# Tuning a nanobody against an Fe-S oxidoreductase

The target, a Micrococcales Fe-S oxidoreductase or possibly one domain of it: MQLGTRWTVGGEPPARVSPAVRAAIRAVEGDLLGRDTTQWRWTLTWLEGRPVVELDDGTVIREGHDGSVTTTLDDDETHDA

The starting nanobody: QVQLVESGGGLVQPGGSLRLSCAASGFDLSTHKMGWYRQAPGKQRELVARFNGRGRIRYADSVKGRFTISGDNAKNTVYLQMNSLKPEDTAVYYCNAVLIPPDNPDLVAQYWGQGTQVTVSS

The two are predicted to dock like this:
């Protein structure tokens, strides 16, 4: 079991995320101004010791081994799961 | 206690098919994110397929059109149907779950299975 954290849009990210990841979070939140995100949460999980930060809209922020930070929106993949 | 148990791995020829299963216990699948990751020797663990919690599914580009993730909430089991297998699909496949613990919505608990080996070789 690994513990992660959830927090609200506009809330304080966990202290453990890097400055680059924090900047990416704030950039995404800036693009959300004017939208109703009151029910949305960020979720921090871990993959091989690196943070993966996800927003409920499908946005994913990842930190690579080289310290680079990427932001992607999950593709529009239609599936009747 | 939470457990994830993968099964269905094995040796298969290129072009063949396998179906992986992940039986979950200690929690209800219907309220949590579940997915499949894989790790080839000497490589980092990578996403294969995942439910993202909004009825949408994300696949790695390398498996789109060949792999299908599905779930059976009554059996508390997630499946990965793998078709048109290639040697580059050889890896240990891991089940992953991301749960919100009862009574603490500001935390998540992340669980991994032990993995099941898939080998694609002629």
């Amino acid at each position: 079991m690994q513990l992660g954290t959830r927090w609200t849009v506009g809330g304080e990210p966990p202290a453990r995320v890097s400055p680059a990841v924090r900047a990416a979070i704030r950039a995404v939140e800036g693009d959300l101004l004017g939208r109703d995100t009151t029910q949305w949460r960020w979720t921090l999980t871990w993959l091989e010791g690196r943070p993966v930060v996800e927003l409920d809209d499908g946005t994913v922020i990842r930190e690579g081994h080289d310290g680079s930070v990427t932001t992607t929106l999950d593709d529009d993949e239609t599936h009747d799961a | 206690q939470v457990q994830l148990v993968e099964s269905g791995g094995g040796l298969v020829q290129p072009g063949g098919s396998l179906r992986l299963s992940c039986a979950a216990s200690g929690f209800d699948l219907s309220t949590h994110k579940m997915g499949w990751y894989r790790q080839a020797p000497g490589k980092q663990r990578e996403l294969v397929a995942r439910f993202n919690g909004r009825g949408r599914i994300r696949y790695a580009d390398s498996v789109k059109g060949r792999f299908t993730i599905s779930g059976d909430n009554a059996k508390n089991t997630v499946y990965l149907q793998m078709n048109s297998l290639k040697p580059e699909d050889t890896a240990v496949y891991y089940c992953n779950a991301v749960l919100i613990p009862p009574d603490n919505p500001d935390l998540v608990a992340q669980y991994w299975g032990q993995g099941t080996q898939v080998t694609v070789s002629s």

The site spans target strands carrying Q2 to R6, T43 to L47 and E54, plus nearby loops. The binder's CDR3 pairs backbone to backbone with the first strand, CDR2 faces an acidic region including target E54, D56 and D74, and the framework meets target L47, E48 and H65.

Every structure and binding outcome here is computed, not measured. Each variant is built on, and compared with, the best design so far, called the reference. Mutations are always in the binder, and numbering is sequential along each chain rather than by an antibody scheme.

## 1. T31I, H32G, K33Y, A109D

In CDR1, T31 and H32 make no lasting contact and K33 grazes target E54. In CDR3, A109 rests against target M1. What do these mutations do to the complex?

Result: They are predicted to weaken it. Y33 only brushes target R6, D109 leaves target M1, and binder W112 loses its hydrogen bond to target Q2. Aspartate may be a poor neighbour for nonpolar methionine.

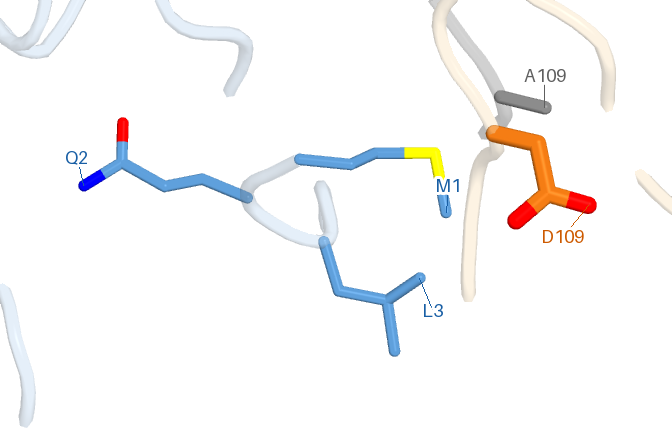
A109D near target M1, Q2 and L3, with the old side chain gray, the new one orange and target residues blue. Dashes in these pictures mark polar contacts in a single prediction; the text counts only contacts that most of the models share.

## 2. K33L, F51M, R56K, V98S

K33 grazes target E54. In CDR2, F51 has no partner and R56 skims target D75 and E77, while CDR3's V98 sits against target T45. Does this variant attach better?

Result: No, it is predicted to attach less well. K56 reaches target D57, but the small, polar S98 hardly meets target T45, and binder R58 loses its salt bridge to target D74. Either loss could contribute.

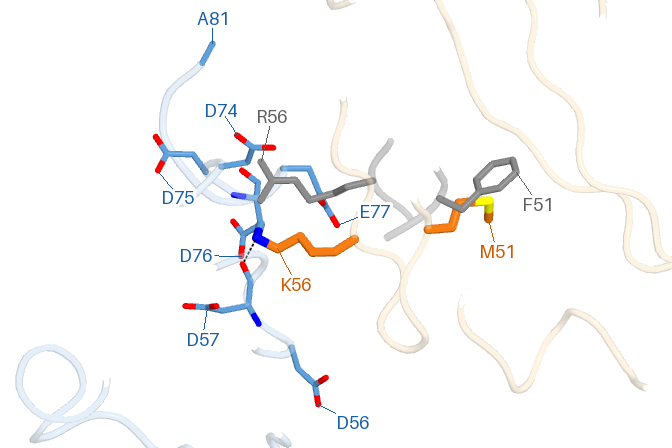
R56K and F51M with target D56, D57 and D74 to E77.

## 3. R54I, R58A, V108L, Q110K

R54 hydrogen-bonds to target D56's backbone, and R58 pairs with target D74. V108 and Q110 make backbone hydrogen bonds with target G4 and Q2, and Q110 also bonds to target W46's backbone. Do these changes reduce affinity?

Result: Yes, predicted affinity falls sharply. No reliable bound arrangement emerges, and with both loops altered, no single mutation can be blamed.

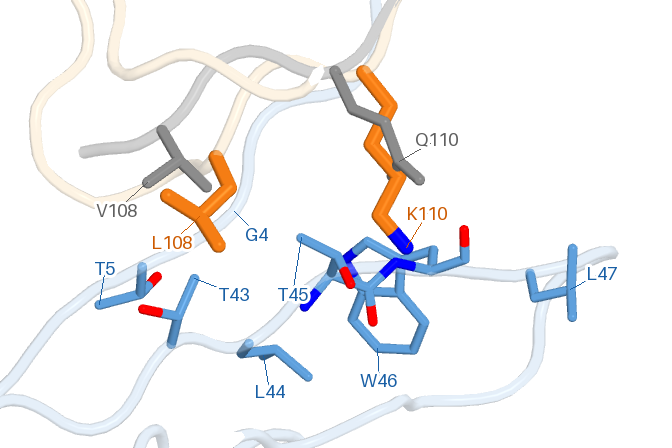
V108L and Q110K overlaid on the reference pose, near target G4, T5 and T43 to L47.

## 4. Y59K, Q110N

Y59 in CDR2 lies against target E77 and H79, while Q110 spans target Q2, T45 and W46. Is this variant worse than the reference?

Result: Yes, it is predicted to be far worse, with no convincing docking. Asparagine keeps glutamine's amide but is one carbon shorter, so it may fall short of target W46.

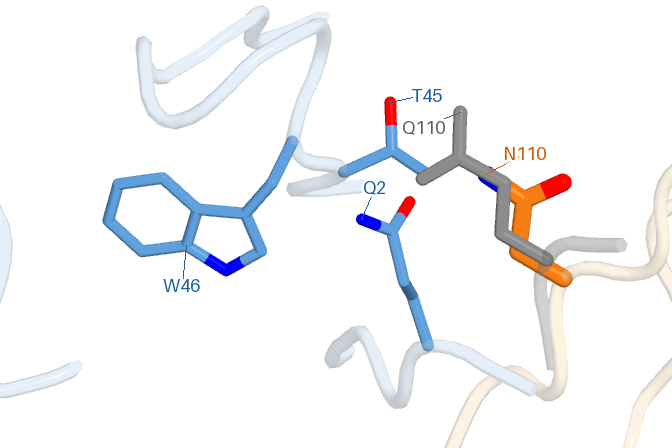
Q110N beside target Q2, T45 and W46.

## 5. R54G, I57A, R58Q, V108I

R54, I57 and R58 contact target D56, H79 and D74 respectively. V108 nestles among target G4, R6 and T43. Does binding drop?

Result: Yes, modelled binding drops steeply, and the binder cannot be placed reliably. Trimming this much of CDR2 may remove needed support, though V108I could also contribute.

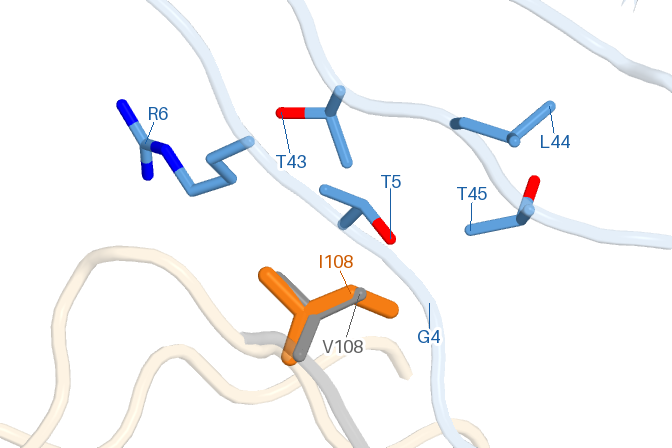
V108I among target G4 to R6 and T43 to T45.

## 6. R54S, I100T

R54 leans on target D56, and I100 in CDR3 leans on target R6. What do smaller, polar replacements do to the complex?

Result: Nothing notable, by prediction. S54 loses contact and T100 only grazes target R6, suggesting that neither original contact is essential.

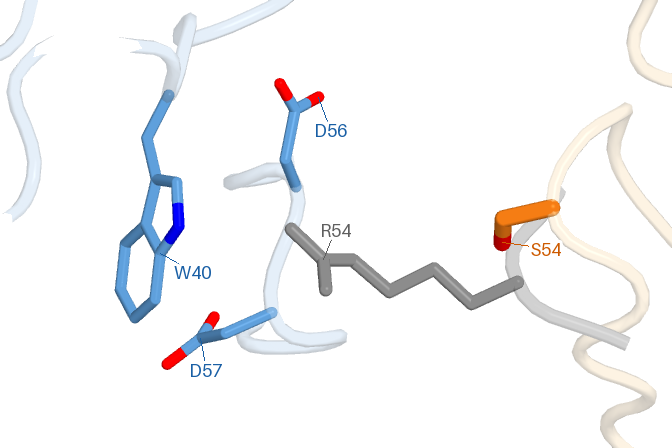
R54S near target W40, D56 and D57.

## 7. N52D, V108I

N52 in CDR2 lightly touches target D74, and V108 fits against target G4, R6 and T43. Does the binder now attach better?

Result: No, weaker attachment is predicted. I108 keeps valine's contacts and D52 has no stable partner, so the contacts explain little. Added negative charge near an acidic surface is one possible cause.

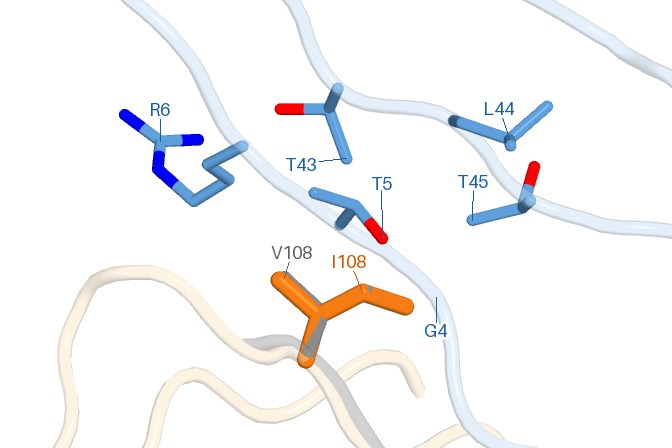
V108I beside target G4, R6 and T43.

## 8. F51L, R58S, I100T, Q110E

F51 has no partner, R58 pairs with target D74, I100 meets target R6, and Q110 bonds to target Q2 and W46. Is affinity reduced?

Result: Yes, computed affinity falls a long way, and no dependable pose is found. Serine cannot form a salt bridge, and glutamate lacks the amide donor that may bind target W46's backbone. Either could matter.

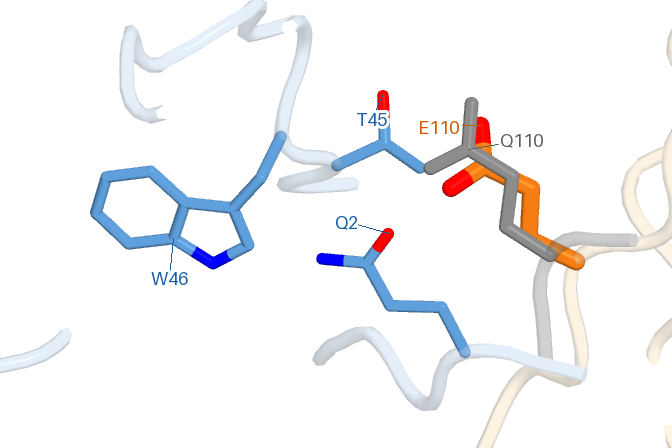
Q110E with target Q2, T45 and W46.

## 9. I57P, L107F

I57 rests against target H79, while L107 in CDR3 skims target G4 and R6. Is this variant a worse binder?

Result: No, it is predicted to be equivalent. F107 remains peripheral and P57 loses contact. The salt bridges from binder R50 and R58 to target E54 and D74 also vanish, so they seem dispensable here.

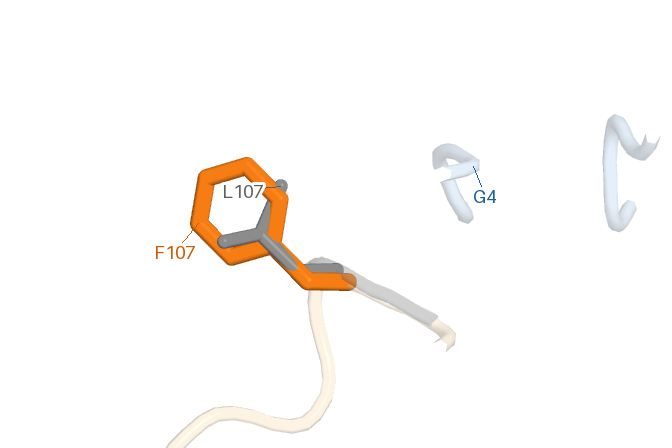
L107F next to target G4.

## 10. F51P, R54S, I57M, Y59N

Within CDR2, F51 has no partner, R54 meets target D56, I57 meets target H79, and Y59 meets target E77 and H79. Does binding drop?

Result: No, predicted binding holds steady, although none of the new residues keeps a lasting contact. These positions appear to contribute little.

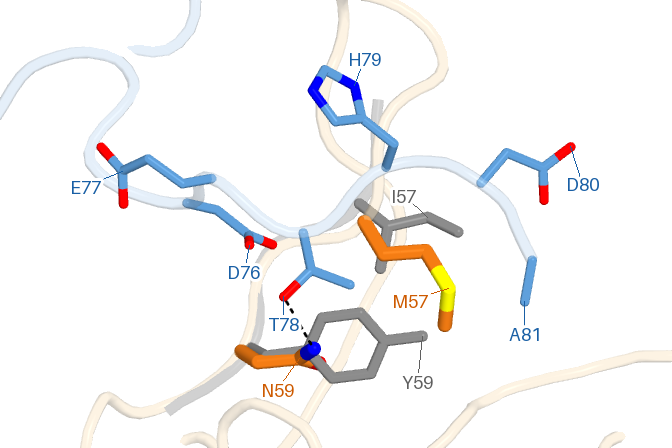
I57M and Y59N alongside target D76 to A81.

## 11. R50S, R54K, G55V, L107F

R50 forms a salt bridge with target E54, and R54 meets target D56. G55 grazes target H79, and L107 skims target G4 and R6. What happens to the strength of the complex?

Result: Little change is predicted. S50 and K54 lose contact, but V55 makes a backbone hydrogen bond with target H79 and binder R58 takes over the pairing with target E54, perhaps compensating.

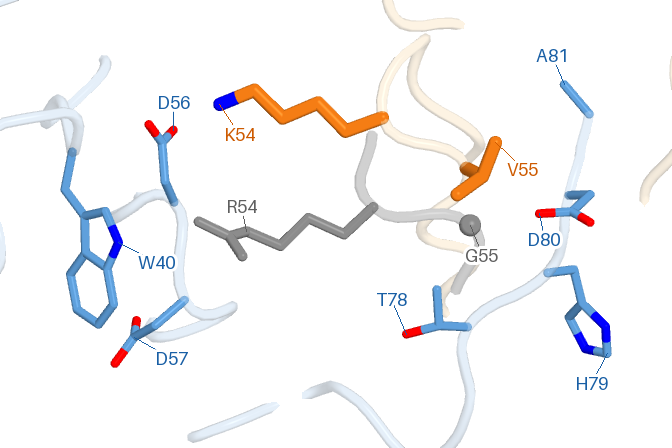
G55V and R54K near target W40, D56, D57 and H79.

## 12. R56V, P105E

R56 only skims target D75 and E77, and P105 in CDR3 only skims target R6. Does this pair improve attachment?

Result: Yes, it is predicted to attach better, and both mutations enter the reference. V56 just reaches target T78 and E105 has no stable partner, but binder P101, L107 and V108 gain packing against target R6, L3 and T5 respectively. The benefit may be indirect, through how the loops settle.

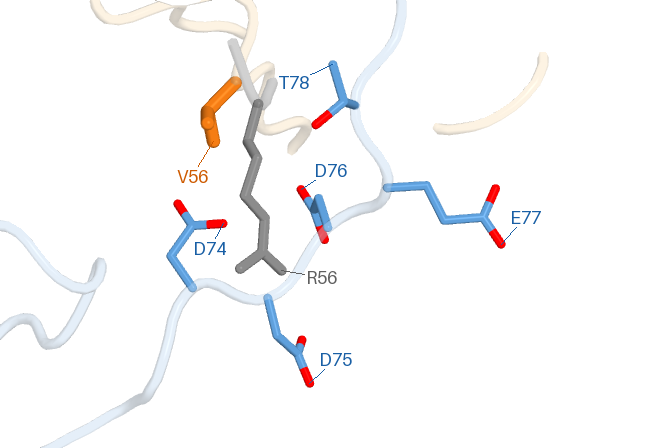
R56V beside target D74 to T78.

## 13. I57Y, Q110K

In the new reference, I57 lightly touches target D76 to H79, while Q110 still engages target Q2, T45 and W46. Do these mutations reduce affinity?

Result: Yes, expected affinity plunges, with no credible bound pose. Lysine may be unable to reproduce glutamine's fit between the strands, though the bulky Y57 cannot be excluded.

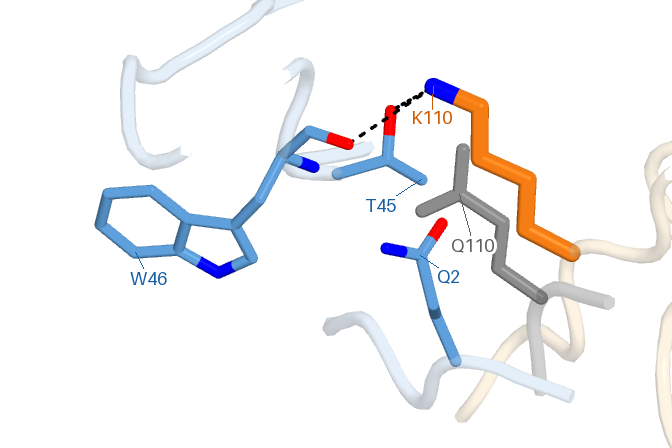
Q110K near target Q2, T45 and W46.

## 14. L29G, K33A

L29 in CDR1 has no partner, and K33 now forms a salt bridge with target E54. Is this variant worse than the reference?

Result: No, the prediction is about the same. That bridge and the recently gained CDR3 packing disappear. Possibly offsetting this, binder R58 meets target V60 and binder D106 pairs with target R41.

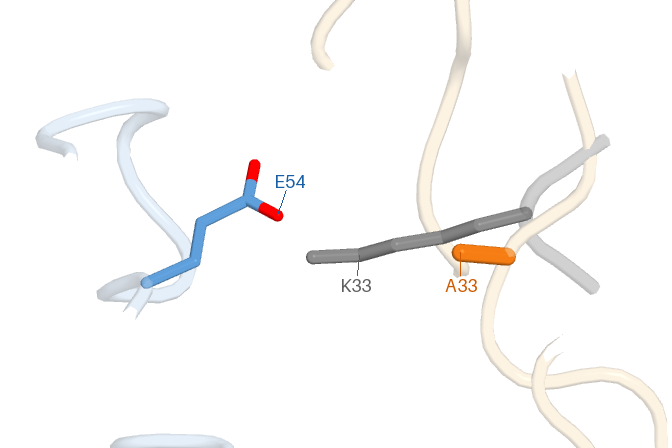
K33A opposite target E54.

## 15. T31I, H32N, K33A, G53S

T31, H32 and CDR2's G53 have no lasting contacts, while K33 pairs with target E54. Does binding drop?

Result: No, predicted binding climbs, and all four mutations join the reference. N32 hydrogen-bonds to target T43, an amide being well suited to threonine's hydroxyl. The other new residues have no stable partners. Binder K64 pairs with target D74, and binder V56 and R58 settle against target D57 and V60, although the extra CDR3 packing goes. N32 is a plausible contributor, but is not tested alone.

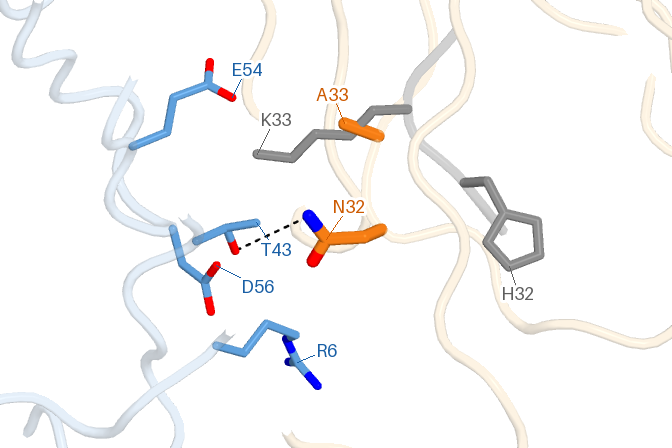
H32N and K33A with target R6, T43, E54 and D56.

## 16. V56N, V108T

V56 lies against target D57, and V108 against target G4, R6 and T43. What do polar replacements do to the complex?

Result: They are predicted to weaken it. N56 gains hydrogen bonds to target D57 and D74. T108 gains one to target G4 but loses packing there and at target T43, and binder Q39 releases target E48. The new bonds may not repay the lost nonpolar fit.

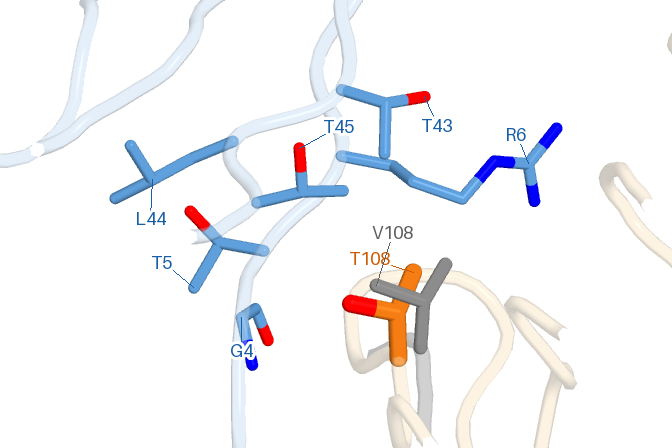
V108T among target G4, R6 and T43.

## 17. D106E, Q110Y

In CDR3, D106 pairs its backbone with target R6, and Q110 engages target Q2, T45 and W46. Does this variant attach better?

Result: No, modelled attachment is poorer. Both positions keep their bonds, and Y110 even reaches target L3. However, binder V98 loses packing with target T45, as does binder R45 with target E48. The large ring may displace its neighbours.

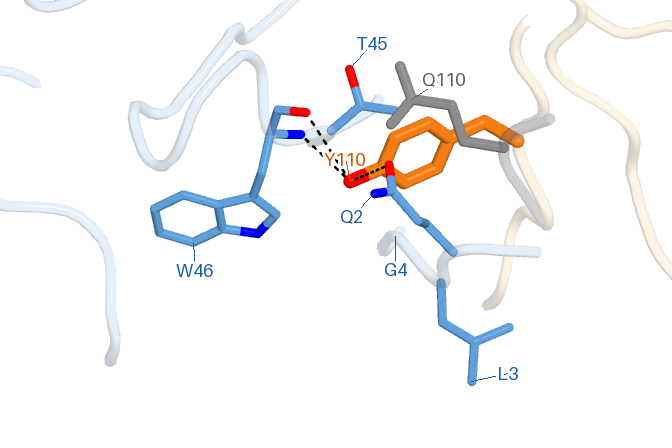
Q110Y with target Q2 to G4, T45 and W46.

## 18. N32E, G55T, V56R, Y59K

N32 bonds to target T43, G55 pairs its backbone with target H79, V56 meets target D57, and Y59 grazes target D74 and E77. Is affinity reduced?

Result: Yes, predicted affinity decreases. E32 and K59 form salt bridges with target R6 and E77, and R56 bonds to target D57's backbone. But E32 also approaches the like-charged target D56, and the bonds at 32 and 55 are lost, along with binder K64's bridge to target D74. These costs may outweigh the gains.

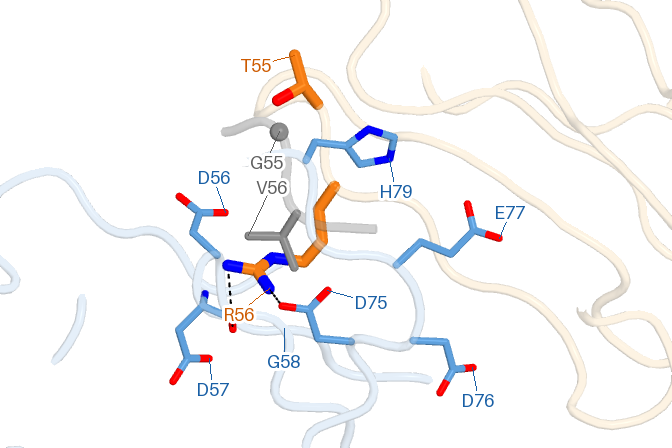
V56R and G55T near target D56 to G58, D75 to E77 and H79.

## What this target wants

Variant 15 is the best design, carrying T31I, H32N, K33A, G53S, R56V and P105E: QVQLVESGGGLVQPGGSLRLSCAASGFDLSINAMGWYRQAPGKQRELVARFNSRGVIRYADSVKGRFTISGDNAKNTVYLQMNSLKPEDTAVYYCNAVLIPPDNEDLVAQYWGQGTQVTVSS

It is predicted to bind far better than the start, with moderate confidence in the interface.

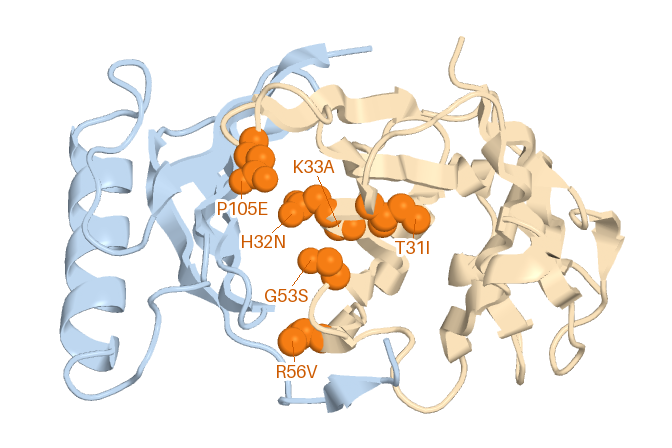
The final complex, with the target pale blue, the binder pale orange and changed side chains as orange spheres.

The predictions favor preserving CDR3's backbone pairing, from binder D106, V108 and Q110 to target R6, G4 and Q2. Keep a compact, nonpolar valine at 108 and glutamine's long, neutral amide at 110. Every variant changing either fares worse, though always alongside other mutations. The untested framework contacts, including binder Y37, R45 and W112 against target L47, persist from start to finish.

The models also favor arginine at binder 58 facing target D74, a neutral amide at 32 facing target T43, and valine at 56. Positions 54, 57, 59 and 107 tolerate some substitutions. Avoid shortening R58, and be wary of bulk at 33 or negative charge at 32, 52 and 109. Added hydrogen bonds and salt bridges do not reliably improve predicted binding when existing contacts are lost in exchange.